# A Minibinder on the Helices and Sheet Edge of Thioredoxin

The surface of thioredoxin that this binder covers runs from the N-terminal helix, past a short central helix and the edge of the β-sheet, to the C-terminal helices. The binder has 75 residues, arranged as an N-terminal loop and two helices. All structures and outcomes here are computed by structure prediction, not measured in an assay.

Target sequence: MATRDISADAFNDLIHDNDIVLVDFWASWCGPCRQFGPVFEASSEANPDVVHAKVDTEAEQALASAANVRSIPTLMVFKQGQLVFNQAGALPPASLADLLQQVRDLDVEAALREQEV

Starting binder: QRNQLGVSAKIQLRYKRLMVQYYADEIAETKKRLRKLKSRKARRRARARIRRDQRSFRRSLRDYRAFLRLLRRMQ

Structure prediction before any mutation:
Amino acid sequence: MATRDISADAFNDLIHDNDIVLVDFWASWCGPCRQFGPVFEASSEANPDVVHAKVDTEAEQALASAANVRSIPTLMVFKQGQLVFNQAGALPPASLADLLQQVRDLDVEAALREQEV
Amino acid sequence: QRNQLGVSAKIQLRYKRLMVQYYADEIAETKKRLRKLKSRKARRRARARIRRDQRSFRRSLRDYRAFLRLLRRMQ
């Protein structure tokens, strides 16, 4: 019960009403998605202060397209309403844990400045 | 140099713009369906969806505009 299946009409509120939100874009036919699911669930149990949301791309095709999801699984992370991570592919448990620690330590404005060429 | 964390302003702007357009399109589509729906229950659901999507649209638009202001301040 730690992860949430969400729809497009809840998506925007979730991202803006919570400090850190992880979003797993997945589909039932996707083998790597099924392998990542337990990793995501374990992360949600270990990090109850972080919202772990799942978007079924078959049920939410228009949302996934609008979010520019081109392959699954895709993990997006939002902090304070801002997109701070967007990567296709599953992460191993240690990589996801490390990502979360980095997100907790992230200064969103400073990170944005670092993206300038 | 490359790390897992961080998304360029260009990518964030594209995401935010697409989300604004997404909710605008959904509102328009639901309004079109509403004109043809006959069931009282179906019409009530469509109106409720429009109201939720309008709120989401306004939040997306505020987010997009706030991000533009942040980028200008960082110049």

Each mutant is made from, and compared with, the parent sequence, meaning the best design so far. The starting binder has no reliably modelled position on the target.

## The binder's loop and first helix

If N3Y, Q12N, Y15F and M74A are made together, the binder is predicted to bind better. A defined interface appears. Tyr3, in the loop, lies against the target's Phe85, Ser95 and Leu99 and hydrogen-bonds to Ser95. In the first helix, binder Asn12 hydrogen-bonds to the backbone of target Leu83, while Phe15 settles against target Phe11, Ala67 and Phe78. Ala74, in the second helix, meets target Arg113. Aromatic rings suit such nonpolar patches, although no single mutation can be credited. This mutant becomes the parent sequence.

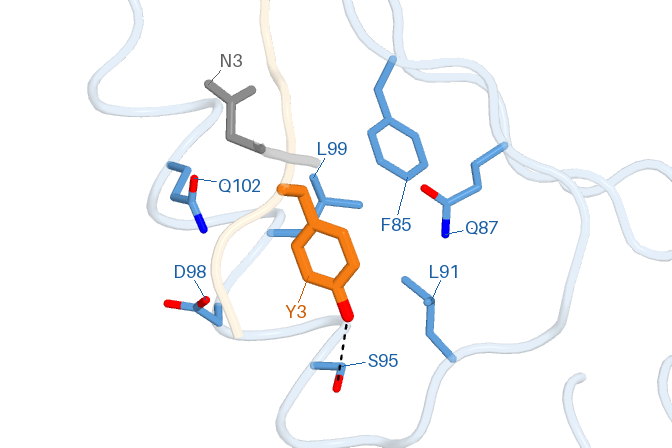
N3Y near target Phe85, Ser95 and Leu99, with the old side chain gray, the new one orange and target residues blue. Each close-up shows one of several predicted models, with close polar atoms joined by dashes; a bond that most other predictions lack is treated as absent in the text.

Adding A9S, F15Y, S60I and L71M should make binding weaker. Binder positions 9, 60 and 71 only graze the target beforehand and gain no firm contact. Position 15 trades target Ala67 for Leu83, and binder Tyr3 loses its hydrogen bond. A hydroxyl may be unwelcome in the nonpolar site around position 15, but the other mutations could share the cost.

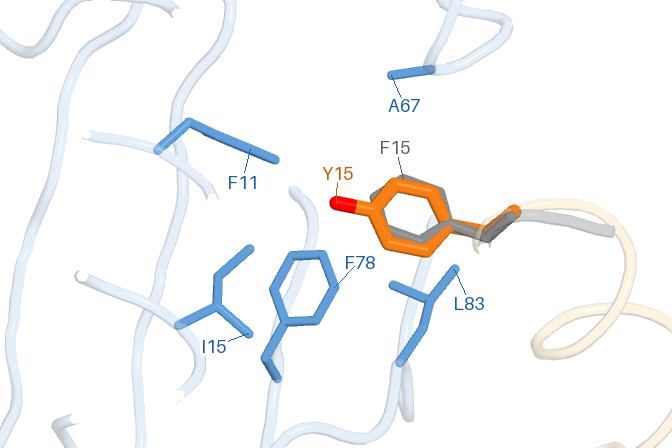
F15Y among target Phe11, Ala67, Phe78 and Leu83.

The predicted effect of V7F, N12W, F15Y and F67Y is to reduce binding greatly. The mutant has no dependable docked arrangement. In the parent sequence, binder Val7 fits against target Val108, Ala111 and Leu112, and binder Phe67 against target Gln82 and Leu112. Enlarging these along with positions 12 and 15 may overcrowd the interface.

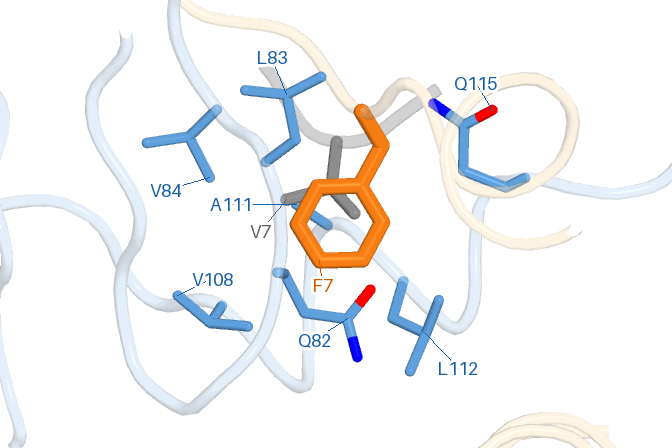
V7F near target Val108, Ala111 and Leu112.

## Around the target's N-terminal helix

Versus the parent sequence, the D53L mutant is predicted to be the stronger binder. Binder Asp53, in the second helix, has no lasting contact, and leucine only brushes target Asp9. Removing a negative charge near this acidic residue plausibly relieves repulsion. Binder Tyr23 also gains a hydrogen bond to the backbone of target Asn12, while Ala74 loses its contact. D53L is carried forward.

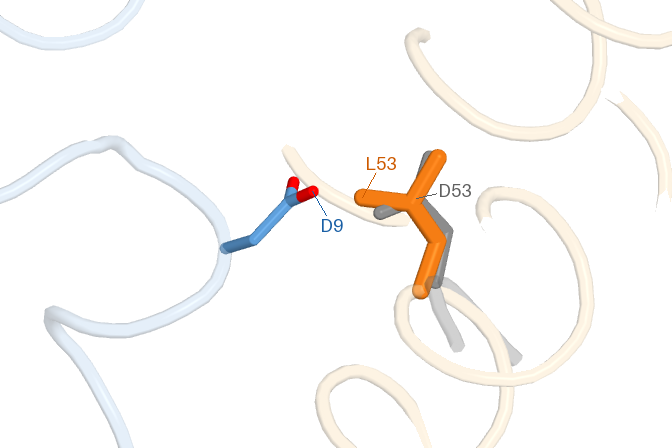
D53L beside target Asp9.

Predicted binding after Y23R deteriorates sharply. Tyr23, in the binder's first helix, rests on target Asn12 and hydrogen-bonds to the backbone of both Ala8 and Asn12. Arginine keeps only the bond to Ala8, suggesting that a flexible chain cannot replace a rigid ring that both packs and positions a hydroxyl.

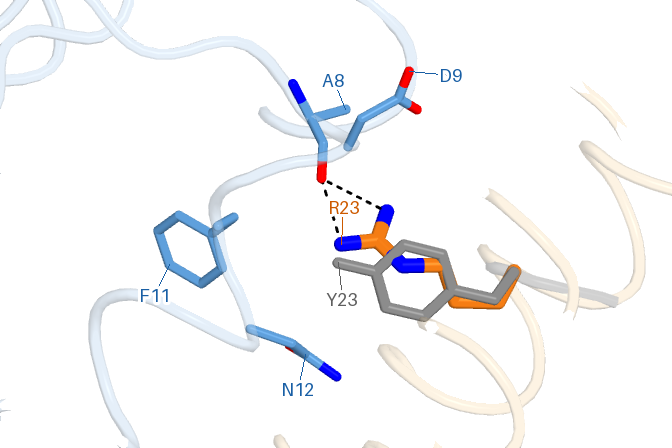
Y23R near target Ala8 and Asn12.

Against the target, the K10R mutant is expected to perform on par with the parent sequence. Neither basic side chain holds a contact from this position in the binder's first helix, so lysine stays.

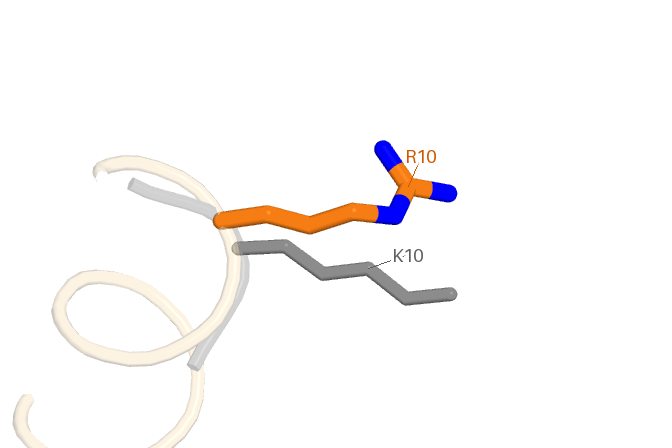
K10R, with no target residue close enough to be drawn.

If S60N is made, the binder is predicted to bind worse. Ser60, in the second helix, just reaches target Asn12, whereas asparagine packs against it and forms a hydrogen bond. These added contacts do not explain the loss.

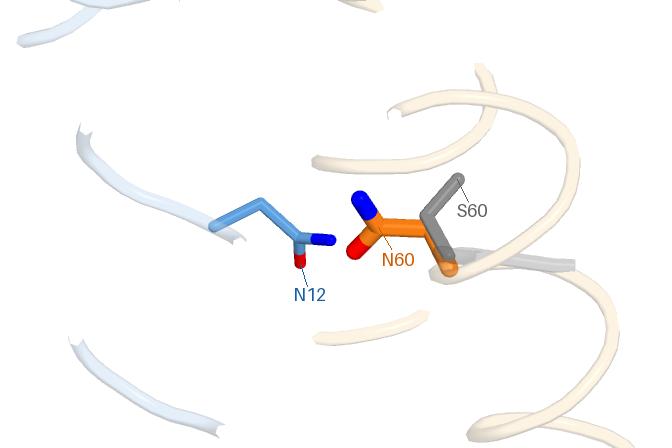
S60N beside target Asn12.

## The N-terminal end and the first helix

Adding R2K should leave binding about the same. Arg2, in the binder's loop, only skims target Gln102. Lysine keeps the charge and gives up that marginal contact, and the mutation is not retained.

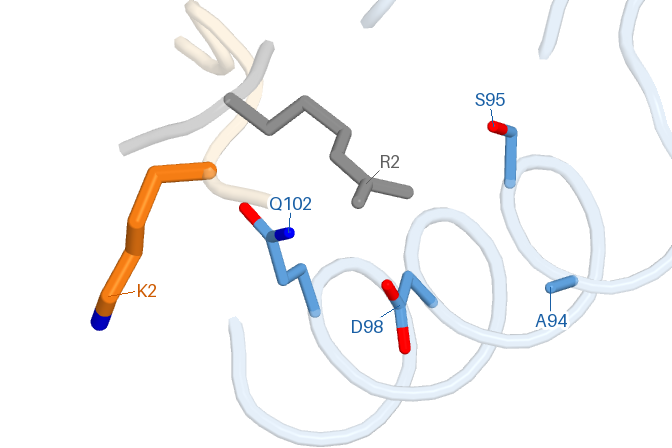
R2K near target Asp98 and Gln102.

What Y22F does to predicted binding is improve it greatly. Both rings pack from the binder's first helix against target Ala8, Ala62, Leu63 and Ala66. Since the partners are unchanged, the likely explanation is the missing hydroxyl: burying a polar group among nonpolar side chains costs it its hydrogen bonds to water. This mutant is the new parent sequence.

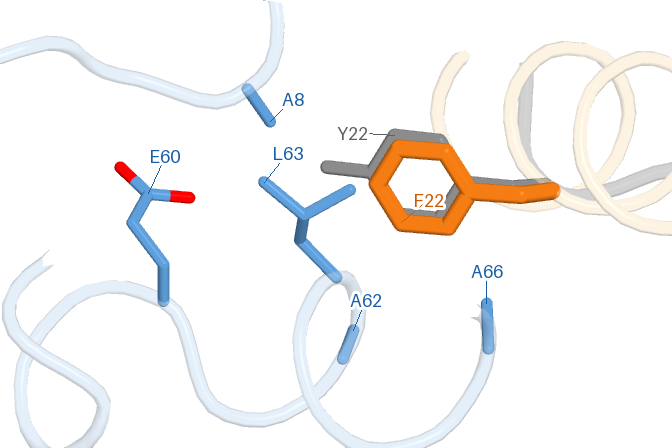
Y22F among target Ala8, Ala62, Leu63 and Ala66.

Versus that parent sequence, the K16N mutant is probably the weaker binder. Lys16 extends from the binder's first helix to hydrogen-bond with target Gln82 and the backbone of Gly81. Asparagine, presumably too short, makes neither bond. Binder Asn12, Met19 and Tyr23 each lose an interaction too, and new contacts from the second helix evidently do not compensate.

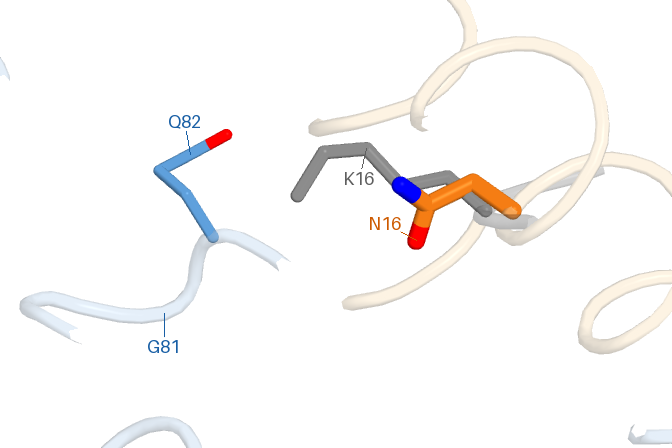
K16N near target Gly81 and Gln82.

Predicted binding after L18N remains comparable. Binder Leu18 hardly reaches target Ala66, while asparagine hydrogen-bonds to its backbone. Such a bond may merely replace one made with water, and leucine stays.

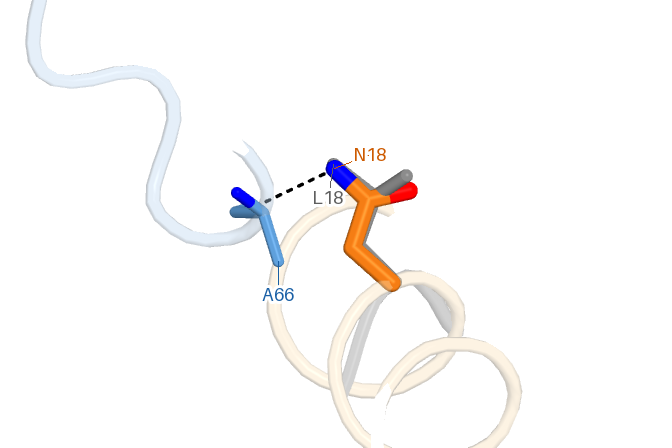
L18N beside target Ala66.

The R17E mutant is expected to perform on par with the parent sequence. Neither side chain at this first-helix position engages the target, which probably explains why reversing the charge is tolerated. Arginine is kept.

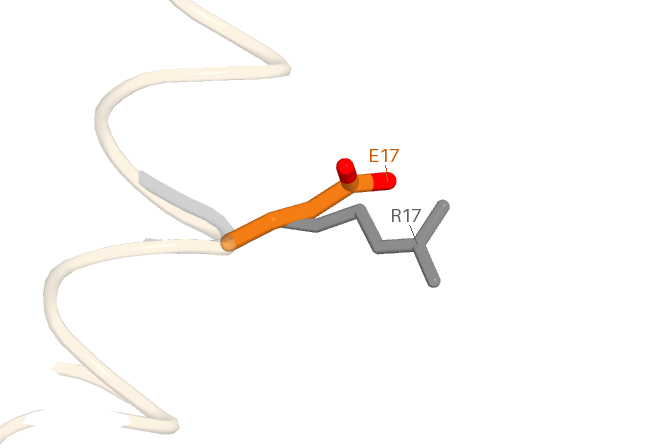
R17E, with no target residue near enough to show.

If K10R is made again, now alongside Phe22, the binder is predicted to bind equally well. The position still has no persistent partner on the target, and the parent sequence is unchanged.

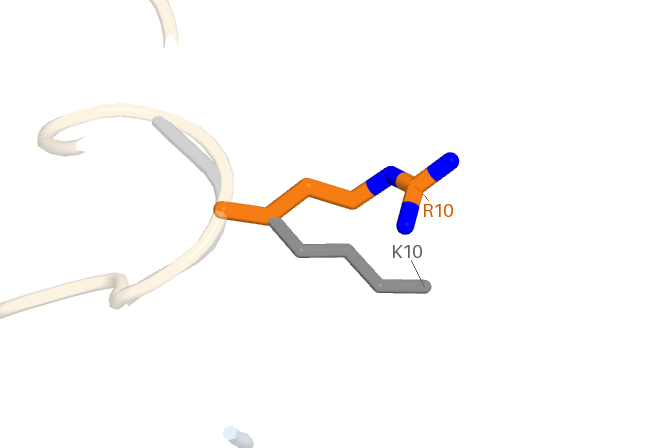
K10R in the binder carrying Phe22, with no target residue within drawing range.

## Facing the target's Ala8 to Asp17

Adding S56R should make binding much weaker. Ser56, in the binder's second helix, hydrogen-bonds to the backbone of target Asp9 and, through its own backbone, to target Asn12. Arginine keeps the first bond and adds a salt bridge to target Asp13, but loses the second. Farther away, the backbones of binder Val7 and Ala9 release target Gln115. A bulky residue at this close approach may shift the whole binder.

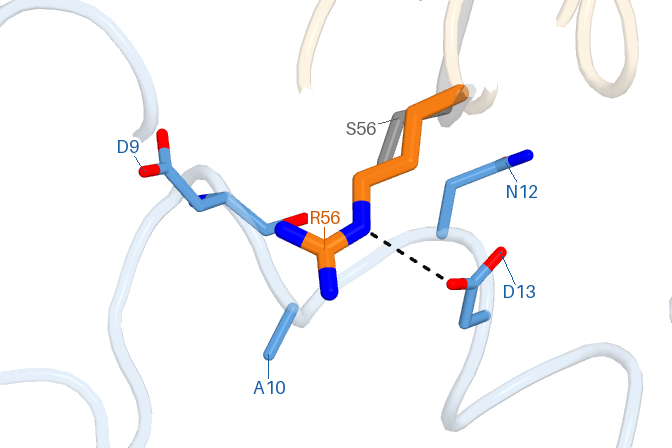
S56R near target Asp9, Asn12 and Asp13.

The modelled effect of F22W is to reduce binding severely. Tryptophan touches target Ala8 and Asp9 but abandons Ala62, Leu63 and Ala66, so the double ring appears too large for the site. The binder's loop gains contacts with target Gln102 and Leu106, while Val7 comes away from target Val108 and Ala111.

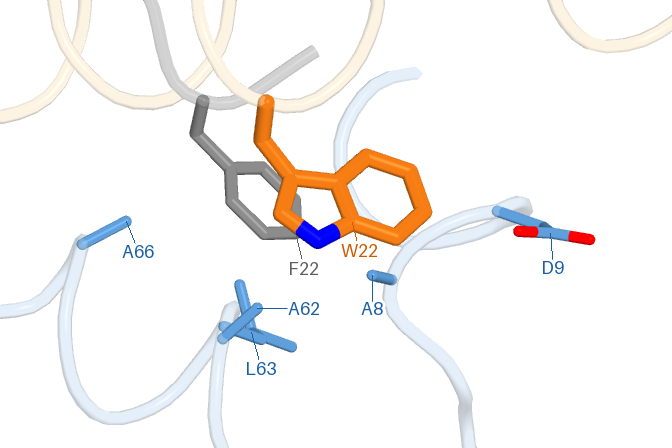
F22W near target Ala8, Asp9, Ala62, Leu63 and Ala66.

Versus the parent sequence, the R55F mutant is probably an equally good binder. Arg55, in the second helix, forms a salt bridge with target Asp13, and phenylalanine simply leans on that residue. The ion pair seems dispensable, though arginine stays.

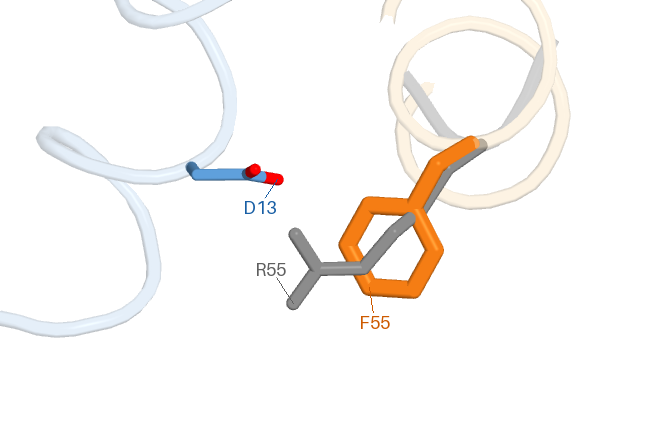
R55F beside target Asp13.

## The loop and the second helix

Predicted binding after Q4Y remains comparable. Both side chains lightly touch target Val84 and Phe85 from the binder's loop, and tyrosine also grazes Gln87. Neighboring Tyr3 loses its packing on target Phe85 and Leu99 without an evident net cost. The mutation is not kept.

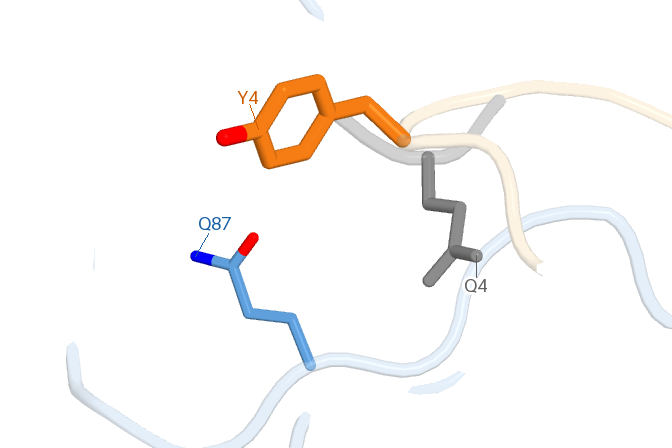
Q4Y beside target Gln87.

The mutant combining R49W, S56L, R59K and Q75Y is expected to perform far worse than the parent sequence. Binder Arg59 pairs with target Asp13 and Asp17 and engages His16, whereas lysine keeps only Asp13. Leu56 packs on target Asp9 but loses serine's hydrogen bonds, and the binder's backbone again releases Gln115, as with S56R. Trp49 and Tyr75 gain packing on target Asp9 and Glu116, respectively. Positions 56 and 59 are plausible causes, but their effects cannot be separated from the others.

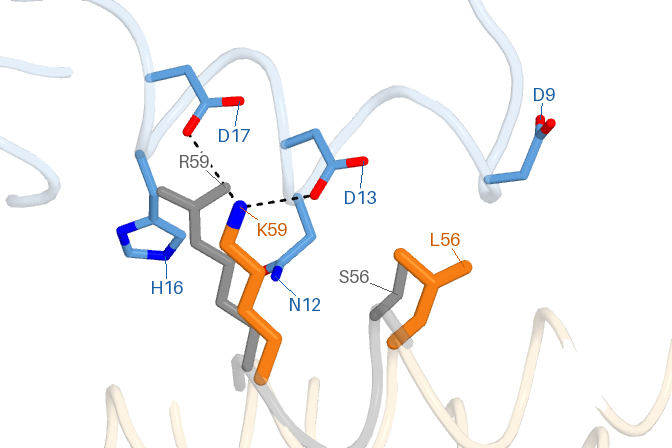
R59K and S56L near target Asp9, Asn12, Asp13, His16 and Asp17.

If L5E, K16D, R52H and S60Q are made, the binder is predicted to bind far worse. No reliable placement remains. In the parent sequence, binder Leu5 packs against target Val84, Gln102 and Val103, a largely nonpolar setting ill suited to glutamate. The mutant also replaces hydrogen-bonding Lys16, replaces Arg52, which pairs with target Asp9, and enlarges position 60. Any of these may contribute.

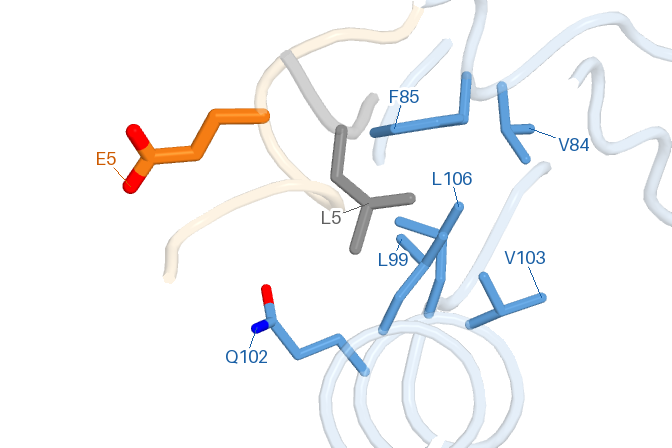
L5E, with the mutant laid onto the parent's pose, near target Val84, Gln102 and Val103.

## What the thioredoxin surface asks of a binder

The best design overall carries N3Y, Q12N, Y15F, Y22F, D53L and M74A. It has a confidently modelled interface and is predicted to bind far better than the starting binder.

Final binder: QRYQLGVSAKINLRFKRLMVQFYADEIAETKKRLRKLKSRKARRRARARIRRLQRSFRRSLRDYRAFLRLLRRAQ

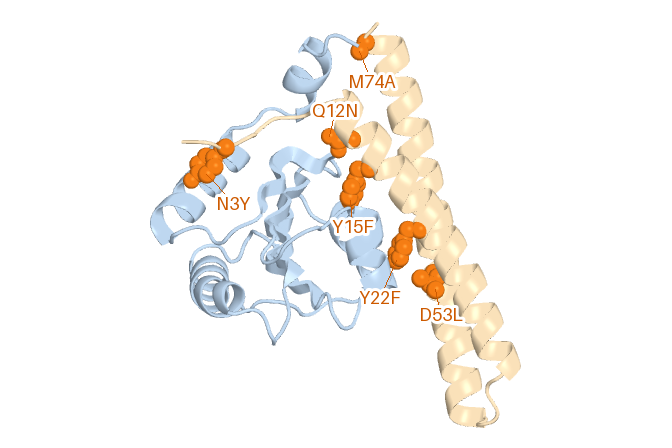
The final complex, with the target pale blue, the binder pale orange and side chains that differ from the start as orange spheres.

The predictions favor nonpolar side chains of matching size on the target's nonpolar patches. The clearest case is binder position 22, where phenylalanine outperforms both tyrosine and tryptophan against target Ala8, Ala62, Leu63 and Ala66. Binder Tyr3, Leu5, Val7, Phe15, Met19 and Phe67 supply further packing, although none is tested alone.

Among the binder's polar positions, the predictions favor a long hydrogen-bond donor at 16, tyrosine at 23 and a small serine at 56 and 60. Binder Asn12 and Gly6 bond to the backbone of the target's sheet edge. Facing target Asp9, Asp13 and Asp17, the favored design keeps Arg52 and Arg59 and has uncharged leucine at 53. Binder positions 2, 4, 10, 17, 18 and 55 tolerate the mutations tried.

The predictions argue against extra bulk at close approaches, an unpaired hydroxyl in a nonpolar site and negative charge beside the acidic helix. They also caution against choosing a mutation just because it adds a hydrogen bond or salt bridge, since several such mutants are computed to bind no better, or worse.